# A nanobody against a YceI-like protein: design review

The starting design is a 117-residue nanobody (VHH) with no reliably predicted position on its target, a lipid/polyisoprenoid-binding YceI-like domain-containing protein from Pseudomonadota. Every structure and outcome here comes from a computed assessment of the interface, and none is measured.

Target sequence: MSTLFPRPFLTLVGLTFVLSTAQAAPAFSAVEQGNYAVDPNHTQMVFSVLHLGFTNYTGFFSNASGTLALDPAQPAESRLSVSIPVGSILTPSTKLTEELKTSEWFDVAHYPKAEFVSSKITQTGTDTADIEGQFTLHGITQPLTLHARFIGAGQNPMNKTYTVGFQATGELKRSAYGIKTYVPMVADKVELSIAGAFEKAK

Starting binder: DVQLVESGGGVVQPGGSLRLSCVASGYTVSSLIMGWYRQAPGKEREKVAHIFPDGSTDYADSAKGRFTISRDESKNTVYLQMNSLRPEDTAAYYCRATLSNLVEHYWGQGTLVTVSS

Structure prediction before any mutation:
Amino acid sequence: MSTLFPRPFLTLVGLTFVLSTAQAAPAFSAVEQGNYAVDPNHTQMVFSVLHLGFTNYTGFFSNASGTLALDPAQPAESRLSVSIPVGSILTPSTKLTEELKTSEWFDVAHYPKAEFVSSKITQTGTDTADIEGQFTLHGITQPLTLHARFIGAGQNPMNKTYTVGFQATGELKRSAYGIKTYVPMVADKVELSIAGAFEKAK
Amino acid sequence: DVQLVESGGGVVQPGGSLRLSCVASGYTVSSLIMGWYRQAPGKEREKVAHIFPDGSTDYADSAKGRFTISRDESKNTVYLQMNSLRPEDTAAYYCRATLSNLVEHYWGQGTLVTVSS
Repeated sequence: MSTLFPRPFLTLVGLTFVLSTAQAAPAFSAVEQGNYAVDPNHTQMVFSVLHLGFTNYTGFFSNASGTLALDPAQPAESRLSVSIPVGSILTPSTKLTEELKTSEWFDVAHYPKAEFVSSKITQTGTDTADIEGQFTLHGITQPLTLHARFIGAGQNPMNKTYTVGFQATGELKRSAYGIKTYVPMVADKVELSIAGAFEKAK
Repeated sequence: DVQLVESGGGVVQPGGSLRLSCVASGYTVSSLIMGWYRQAPGKEREKVAHIFPDGSTDYADSAKGRFTISRDESKNTVYLQMNSLRPEDTAAYYCRATLSNLVEHYWGQGTLVTVSS
């Protein structure tokens, strides 16, 4: 008479999670020094305004052009100049987009471009800097500071152009630029969120 | 739909006063951004004053201290009291209602104000 047997071995199949090390973006100090042009296809300016105290309303500007003279070893020697067609404005509402182009708002017929020219760049961290400059909007020039962070750099695989990318924030008061319609029910403070891509020229 | 009818325009001497009225229908004036605009011959239409749903107001620089926007909810009417009138205030004056979405505007037909000696 055979006896029953043996205890089944529980084979614990370990599920091994492979922790993939993400390729770190190159350090800002390793970015190529040189002259860069704005990539209008990957550069966007987002604005946000508090509407009636309830929600932030968001719009975009696009088709920016300009130049960046970049010195990663001496960031304070860098220079930025950007031009933005104000008629590139877009919001989720077609009616509001057209309203914003009128003389009560941006007055695009008389002031078709906004311009930013850096005056002082101060490194604030390993990958961060403050960019002080003069911003011209609606025919009025005011000081504006952008808080920039380096995102990454490398060869663009689609066109083989060395590209550098930044994210920036800032804020302004639209009344300082003569755009006062419905202040303060539509907030005076405008928050900016900027994605900037630059292609190396030579 | 909002319908707006202005009245109270006329001819007045410099230093005089007028009160413009705008009777609204379709919406309560306290639920709208109500405003007065003016257009002088050969010039673009310009803001004069707004009154917001919460009762707060704003004025063009040319109107501050001389003009007062107000409303009477019982008559569904918005007023522009114009004091110390000047020849440069000569214009057609238009009432405008705007919904809180900022994109739906309704205009009255206008009332003419002439300031001359």

Numbering runs sequentially along each chain and follows no antibody scheme. Each round makes replacements in the baseline, the best binder so far.

## Round 1: S100G

S100G removes the side chain of binder Ser100 in CDR3, which has no assignable partner in the unsettled starting complex. With this replacement, the modelled complex seems about as tightly bound, and the starting design stays the baseline. Gly100 makes no consistent contact with the target, so the added backbone freedom appears to offer little.

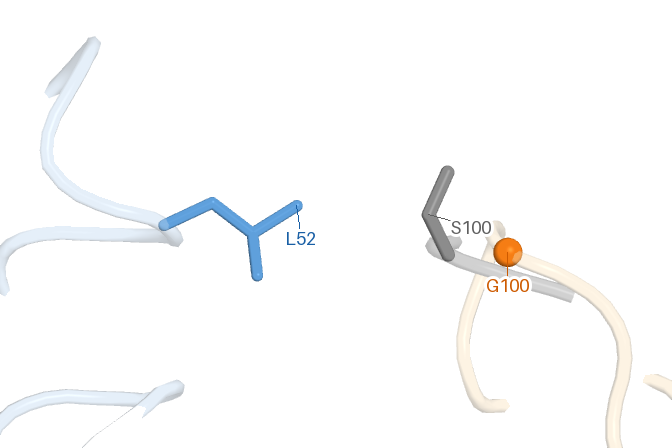
S100G near target Leu52, with the old side chain in gray, the new residue in orange and the target in blue. These views use one predicted model apiece and draw its polar contacts as dashes; a bond that most other predictions lack is treated as absent in the text.

## Round 2: R96Y+L102I

R96Y+L102I exchanges a positive charge for an aromatic ring and a leucine for its isomer, at CDR3 positions with no established contacts. Seemingly, the variant's predicted affinity is lower than the baseline's. Its placement remains uncertain, and the effects of the two replacements cannot be separated.

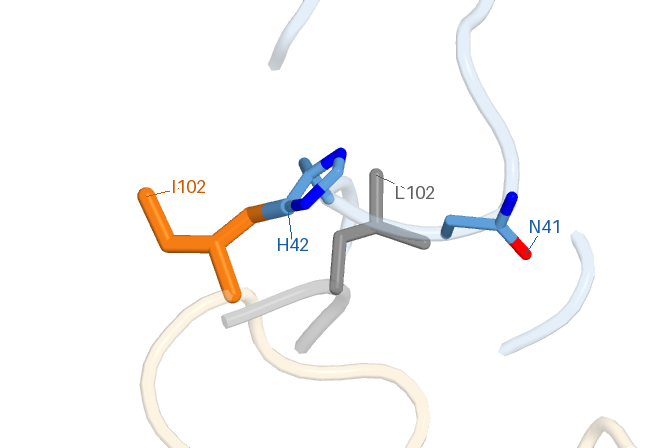
L102I near target Asn41 and His42, with the old binder laid onto the new pose.

## Round 3: I33N

I33N puts a polar amide in place of binder Ile33 in CDR1, whose partners are undefined. The model suggests that this leaves affinity lower than before. The variant finds no dependable position, so contacts offer no explanation, though the loss of hydrophobic surface may matter.

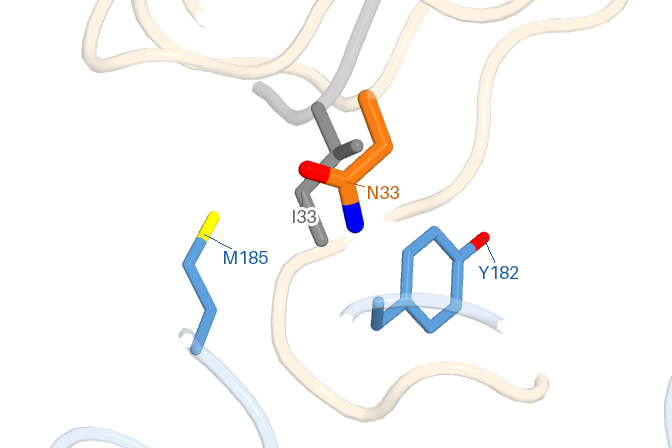
I33N with target Tyr182 and Met185.

## Round 4: L102K

L102K introduces a positive charge at binder Leu102, which also lacks known partners. In predicted binding, the advantage goes to the baseline. Neither design is placed with confidence, so a preference for a nonpolar side chain here is only a tentative inference.

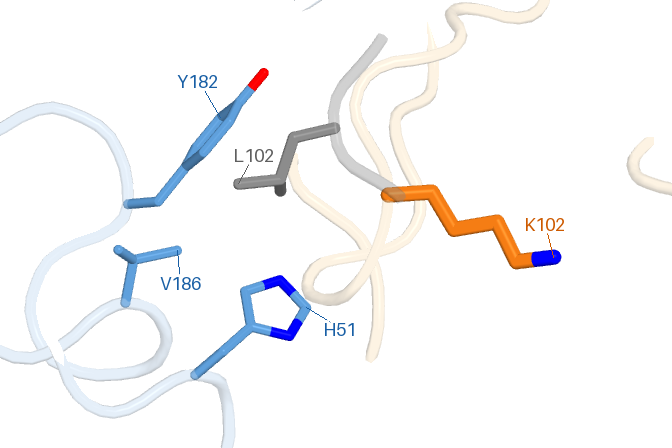
L102K with target His51, Tyr182 and Val186.

## Round 5: F52V+H105N

F52V+H105N trades the rings of binder Phe52 in CDR2 and His105 in CDR3, neither with defined contacts, for smaller side chains. With this pair, the modelled complex seems more loosely bound. The binder's position is still unresolved, leaving the cause unclear, and the starting design is kept.

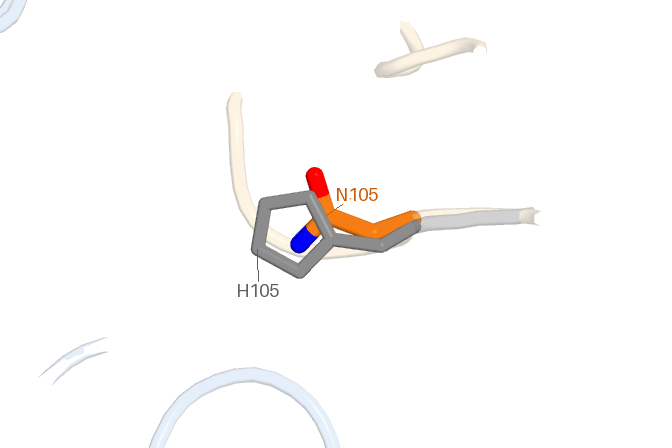
H105N, with the old binder laid onto the new pose and no target residue near enough to draw.

## Round 6: F52M

F52M gives binder Phe52, still without assignable partners, a flexible, sulfur-containing side chain. The variant's predicted affinity appears higher than that of the starting design, and it becomes the baseline.

The binder now has a defined position, with its Met52 resting against target Tyr182 and Met185 in a loop. Methionine may follow this surface better than a rigid phenyl ring while reaching farther than valine, although valine has only been tried alongside another replacement.

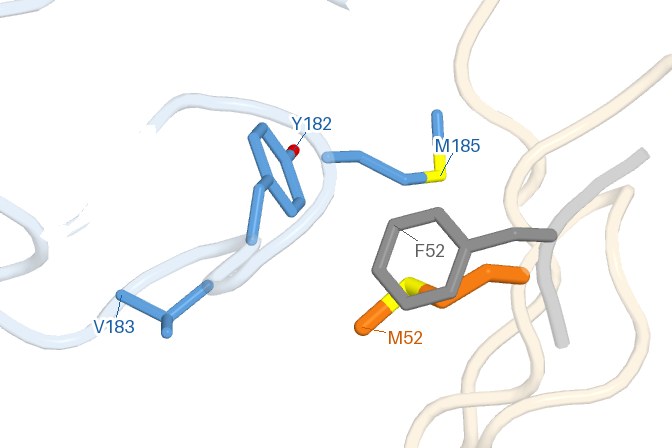
F52M with target Tyr182, Val183 and Met185.

## Round 7: T98S

T98S removes a methyl group from binder Thr98 in CDR3, which only grazes target Tyr182. The model suggests that affinity falls, so threonine stays. The variant loses its well-defined placement. So faint a contact hardly explains this; the branched threonine may instead help hold CDR3 in shape.

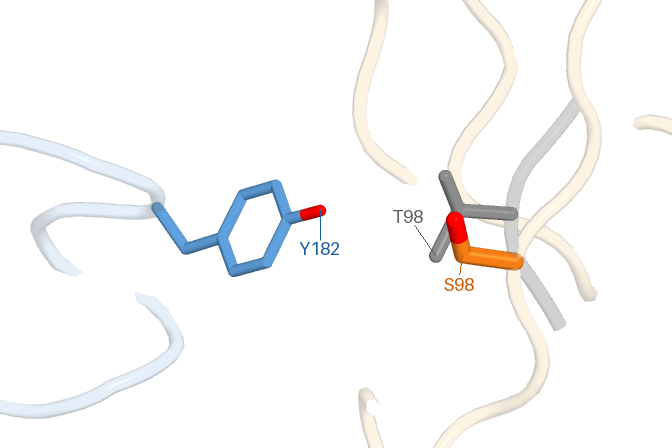
T98S beside target Tyr182.

## Round 8: P53E+R96K

P53E+R96K alters both CDR2 and CDR3. Binder Pro53 lies against target Met185, while binder Arg96 forms a salt bridge with target Glu104 and a hydrogen bond to target Tyr182. In predicted binding, the baseline has a large advantage.

The variant cannot be placed reliably. Glutamate gives up proline's rigidity and brings charge to a nonpolar contact. Lysine keeps arginine's charge but lacks the broad guanidinium group that can engage separate partners. Either change could be responsible.

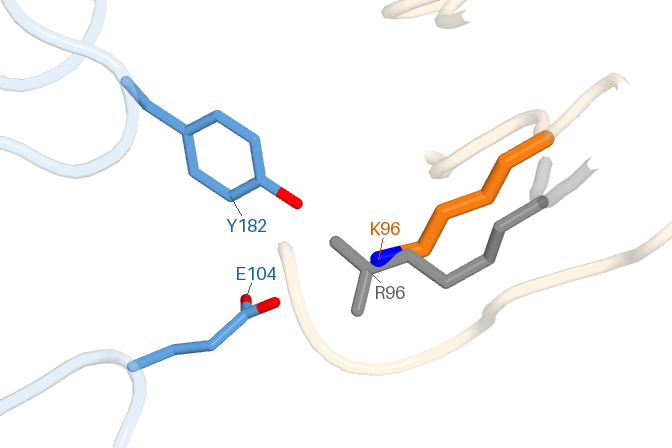
R96K with target Glu104 and Tyr182.

## Round 9: I33W+R96T

I33W+R96T enlarges binder Ile33, which sits against target Tyr182, and shortens binder Arg96, the link to target Glu104 and Tyr182. With these replacements, the modelled complex seems far more loosely bound. No clear arrangement emerges. Threonine cannot form the salt bridge and tryptophan may crowd the target loop, but their shares of the loss are unknown.

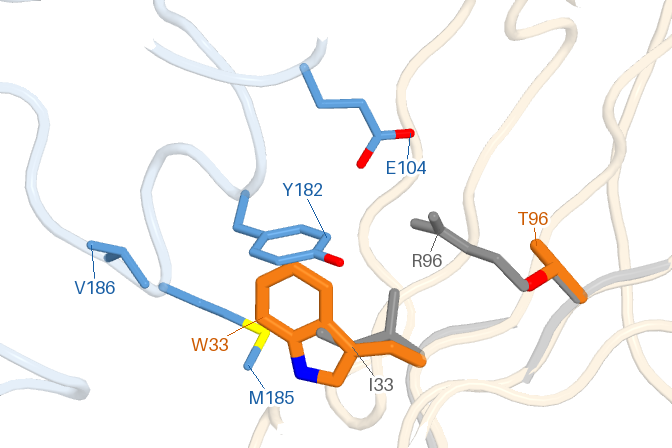
I33W+R96T laid onto the earlier design's pose, with target Glu104, Tyr182, Met185 and Val186.

## Round 10: I33S

I33S places a small polar residue where binder Ile33 meets target Tyr182. Compared with the baseline, the variant seems to have lower predicted affinity. Its position becomes uncertain. Together with I33N, this suggests that the target tyrosine is better served by a hydrophobic neighbour here.

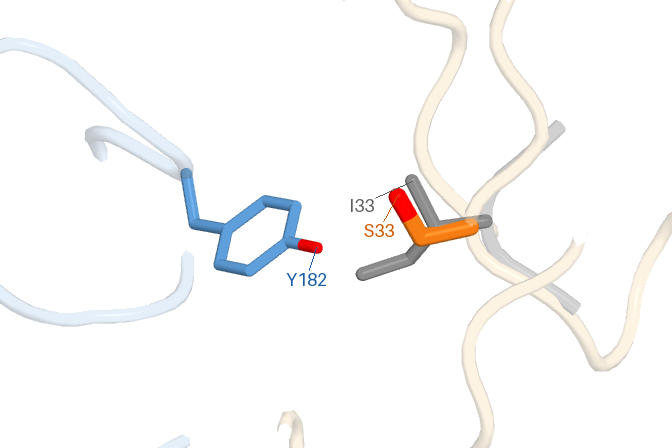
I33S beside target Tyr182.

## Round 11: R96L

R96L puts a nonpolar side chain where binder Arg96 engages target Glu104 and Tyr182. The model suggests that this leaves affinity far lower than before, so the baseline still carries only F52M.

The binder again has no settled position. This time the loss belongs to the arginine replacement alone, probably because leucine can supply neither the salt bridge nor the hydrogen bond.

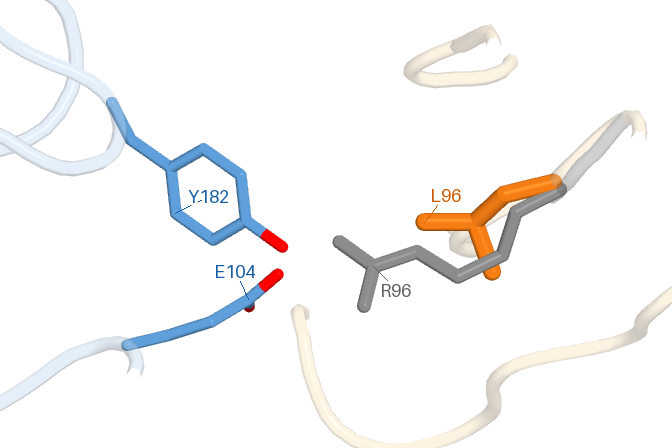
R96L laid onto the earlier design's pose, with target Glu104 and Tyr182.

## Round 12: H50Y+L102F

H50Y+L102F installs larger, aromatic side chains at binder His50 in CDR2 and Leu102 in CDR3, both of which touch target Tyr182. In predicted binding, the advantage goes to the variant, and both replacements enter the baseline.

Binder Tyr50 keeps the contact with target Tyr182 and adds a hydrogen bond to its backbone. Binder Phe102 spreads across target Leu52, Tyr182, Met185 and Val186. Elsewhere, binder Asp58 gains a salt bridge with target Lys180. Wider hydrophobic coverage and new polar links plausibly both help, but neither replacement can be credited alone.

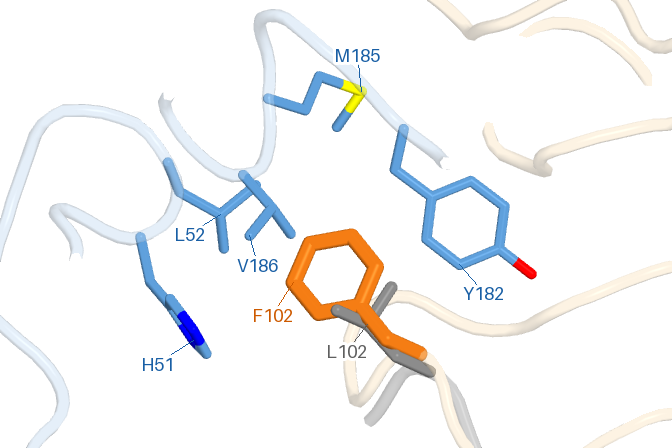
L102F among target His51, Leu52, Tyr182, Met185 and Val186.

## Round 13: F102Q

F102Q substitutes an amide for the binder ring that covers target Leu52, Tyr182, Met185 and Val186. With glutamine, the modelled complex seems more loosely bound, and phenylalanine stays.

Binder Gln102 hydrogen-bonds to target His51 and lies against it and Tyr182, but gives up the other contacts. The new bond apparently cannot compensate for uncovering a hydrophobic patch.

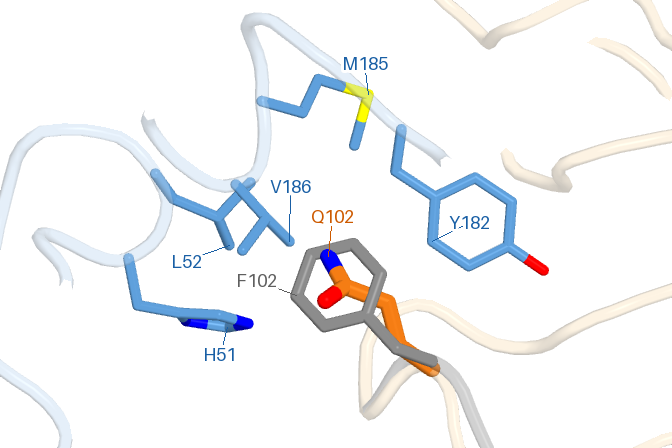
F102Q with target His51, Leu52, Tyr182, Met185 and Val186.

## Round 14: D54Y+R96Y

D54Y+R96Y puts tyrosines at binder Asp54 in CDR2, which just brushes target Pro184, and at binder Arg96, the partner of target Glu104 and Tyr182. Seemingly, predicted affinity is far lower than the baseline's, and neither is kept.

The variant has no trustworthy placement. Given R96L, losing the arginine could be enough to explain this, so little can be concluded about tyrosine at binder position 54.

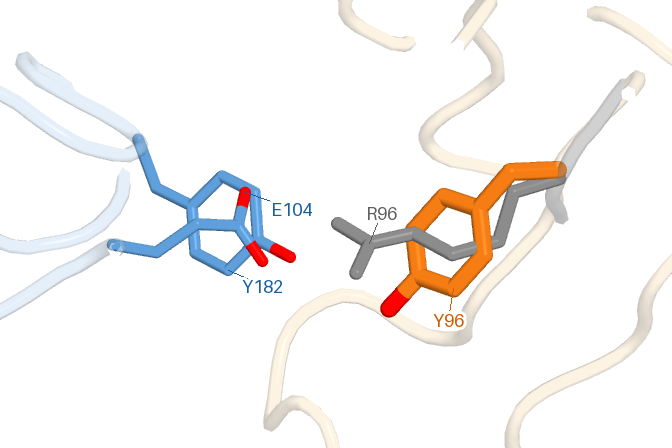
R96Y laid onto the earlier design's pose, with target Glu104 and Tyr182.

## Round 15: V103Y

V103Y enlarges binder Val103 in CDR3, which rests on the helical target residues Lys95, Leu96 and Glu99. The model suggests that affinity rises, and the replacement joins the baseline.

Binder Tyr103 retains those contacts and extends to target Ser93. Its broad ring probably covers more of the helix, where even lysine and glutamate offer nonpolar surface along their carbon chains.

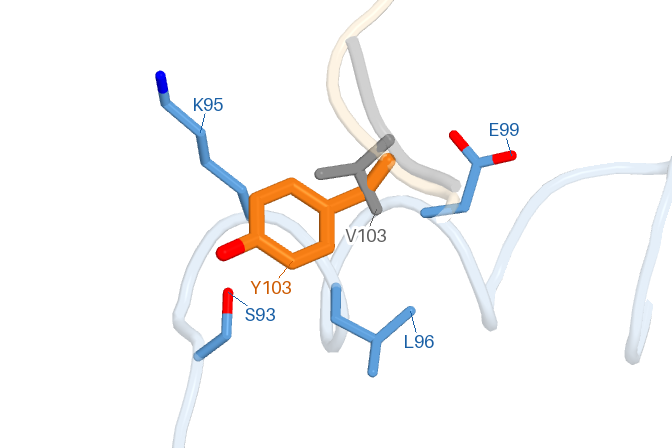
V103Y with target Ser93, Lys95, Leu96 and Glu99.

## Round 16: I33Y+S100R

I33Y+S100R adds bulk at binder Ile33, which contacts target Tyr182, and at binder Ser100, which skims target Leu52. On predicted binding, the baseline comes out ahead.

Binder Tyr33 still meets target Tyr182, while binder Arg100 finds no lasting partner. Binder Met52 and Asp54 gain contacts with target Val183 and Met185, respectively, but binder Phe102 loses target Leu52 and Met185, and binder Tyr103 loses target Ser93. This suggests a shift toward CDR2 at the expense of CDR3, which either replacement could cause.

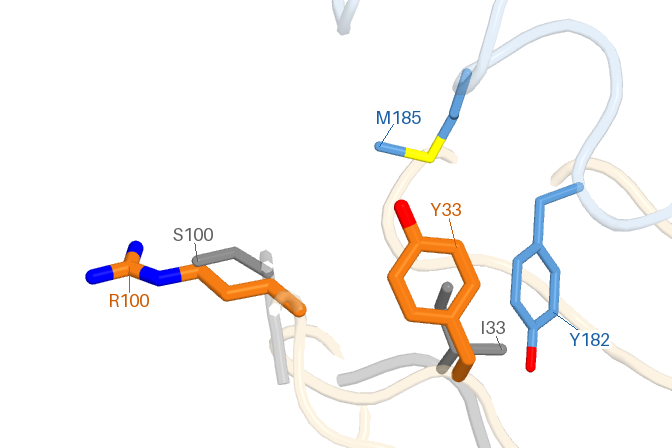
I33Y+S100R with target Tyr182 and Met185.

## Round 17: Y103L

Y103L puts a smaller aliphatic side chain where binder Tyr103 spans target Ser93, Lys95, Leu96 and Glu99. With leucine, the modelled complex seems far more loosely bound, so tyrosine is retained.

Binder Leu103 touches only target Lys95 and Leu96, missing the Glu99 contact that even valine makes. Shape therefore seems to matter beyond hydrophobicity, though the lost contacts may not explain the whole drop.

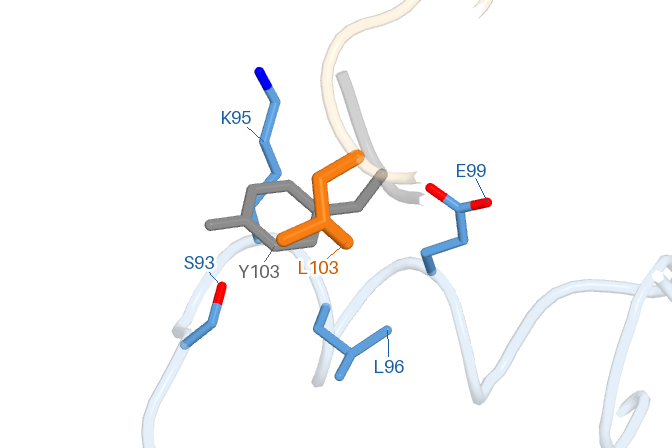
Y103L with target Ser93, Lys95, Leu96 and Glu99.

## Round 18: D54I+S56M

D54I+S56M makes two CDR2 positions hydrophobic. Binder Asp54 has only a glancing contact with target Pro184, and binder Ser56 has no regular partner. The variant's predicted affinity appears higher than the baseline's, and both replacements are carried forward.

Binder Ile54 now presses against target Pro184 and Met185, and binder Met56 also reaches that proline. Some packing is lost: binder Phe102 with target Met185, binder Tyr103 with target Ser93, and binder His105 with target Glu99. Better coverage of the nonpolar loop presumably outweighs these losses, with credit going to the pair.

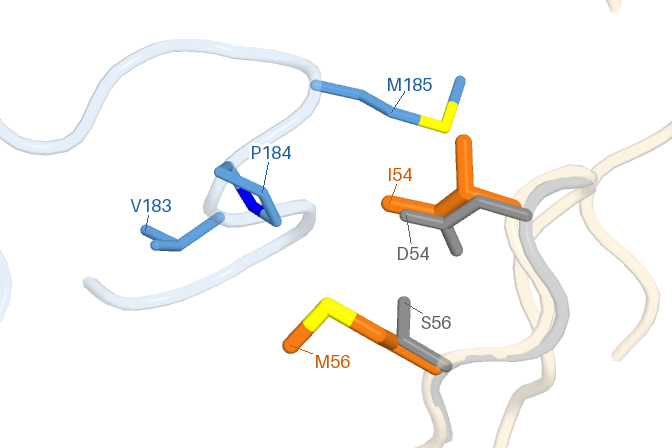
D54I+S56M with target Val183, Pro184 and Met185.

## The final design

The best design overall carries H50Y+F52M+D54I+S56M+L102F+V103Y. It is predicted to bind far better than the starting design, and its interface is modelled with confidence.

Final binder: DVQLVESGGGVVQPGGSLRLSCVASGYTVSSLIMGWYRQAPGKEREKVAYIMPIGMTDYADSAKGRFTISRDESKNTVYLQMNSLRPEDTAAYYCRATLSNFYEHYWGQGTLVTVSS

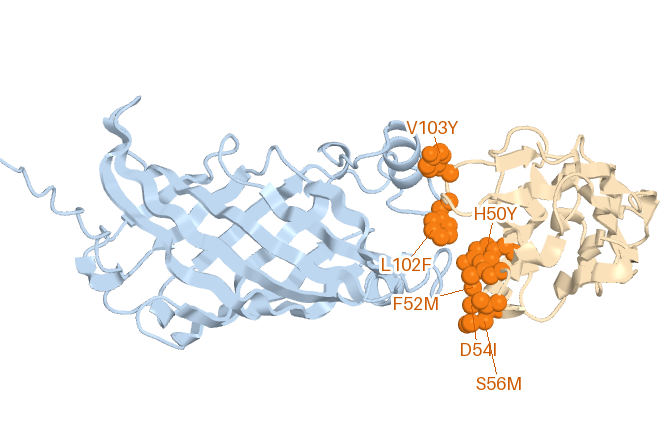
The whole final complex, with the target in pale blue, the binder in pale orange and side chains that differ from the start as orange spheres.

## What this target wants from a binder

The predictions favor a hydrophobic cradle around the target loop from Tyr182 to Val186. Binder Ile33, Tyr50, Met52 and Phe102 surround target Tyr182, with Tyr50 also hydrogen-bonding to its backbone and Phe102 reaching target His51, Leu52 and Val186. Binder Pro53, Ile54 and Met56 extend the nonpolar surface over target Pro184 and Met185. On the target helix bearing Lys95, Leu96 and Glu99, tyrosine at binder position 103 is favored over valine and strongly over leucine.

Among polar contacts, the predictions most clearly favor keeping binder Arg96, which links target Glu104 and Tyr182; every variant without it fares worse. Binder Tyr37 in the framework and His105 hydrogen-bond to target Glu104 and Glu99, respectively, and binder Asp58 pairs with target Lys180, though none is tested alone. The binder's framework Lys64 brings a like charge close to that lysine, with unknown effect.

The predictions argue against small polar residues at binder position 33, polar or charged ones at 102, and trimming Thr98 to serine. Large aromatics at binder position 33 also look unpromising, although they appear only alongside other replacements. Overall, the favored binder keeps its arginine anchor and surrounds it with nonpolar and aromatic side chains shaped to the target's loop and helix.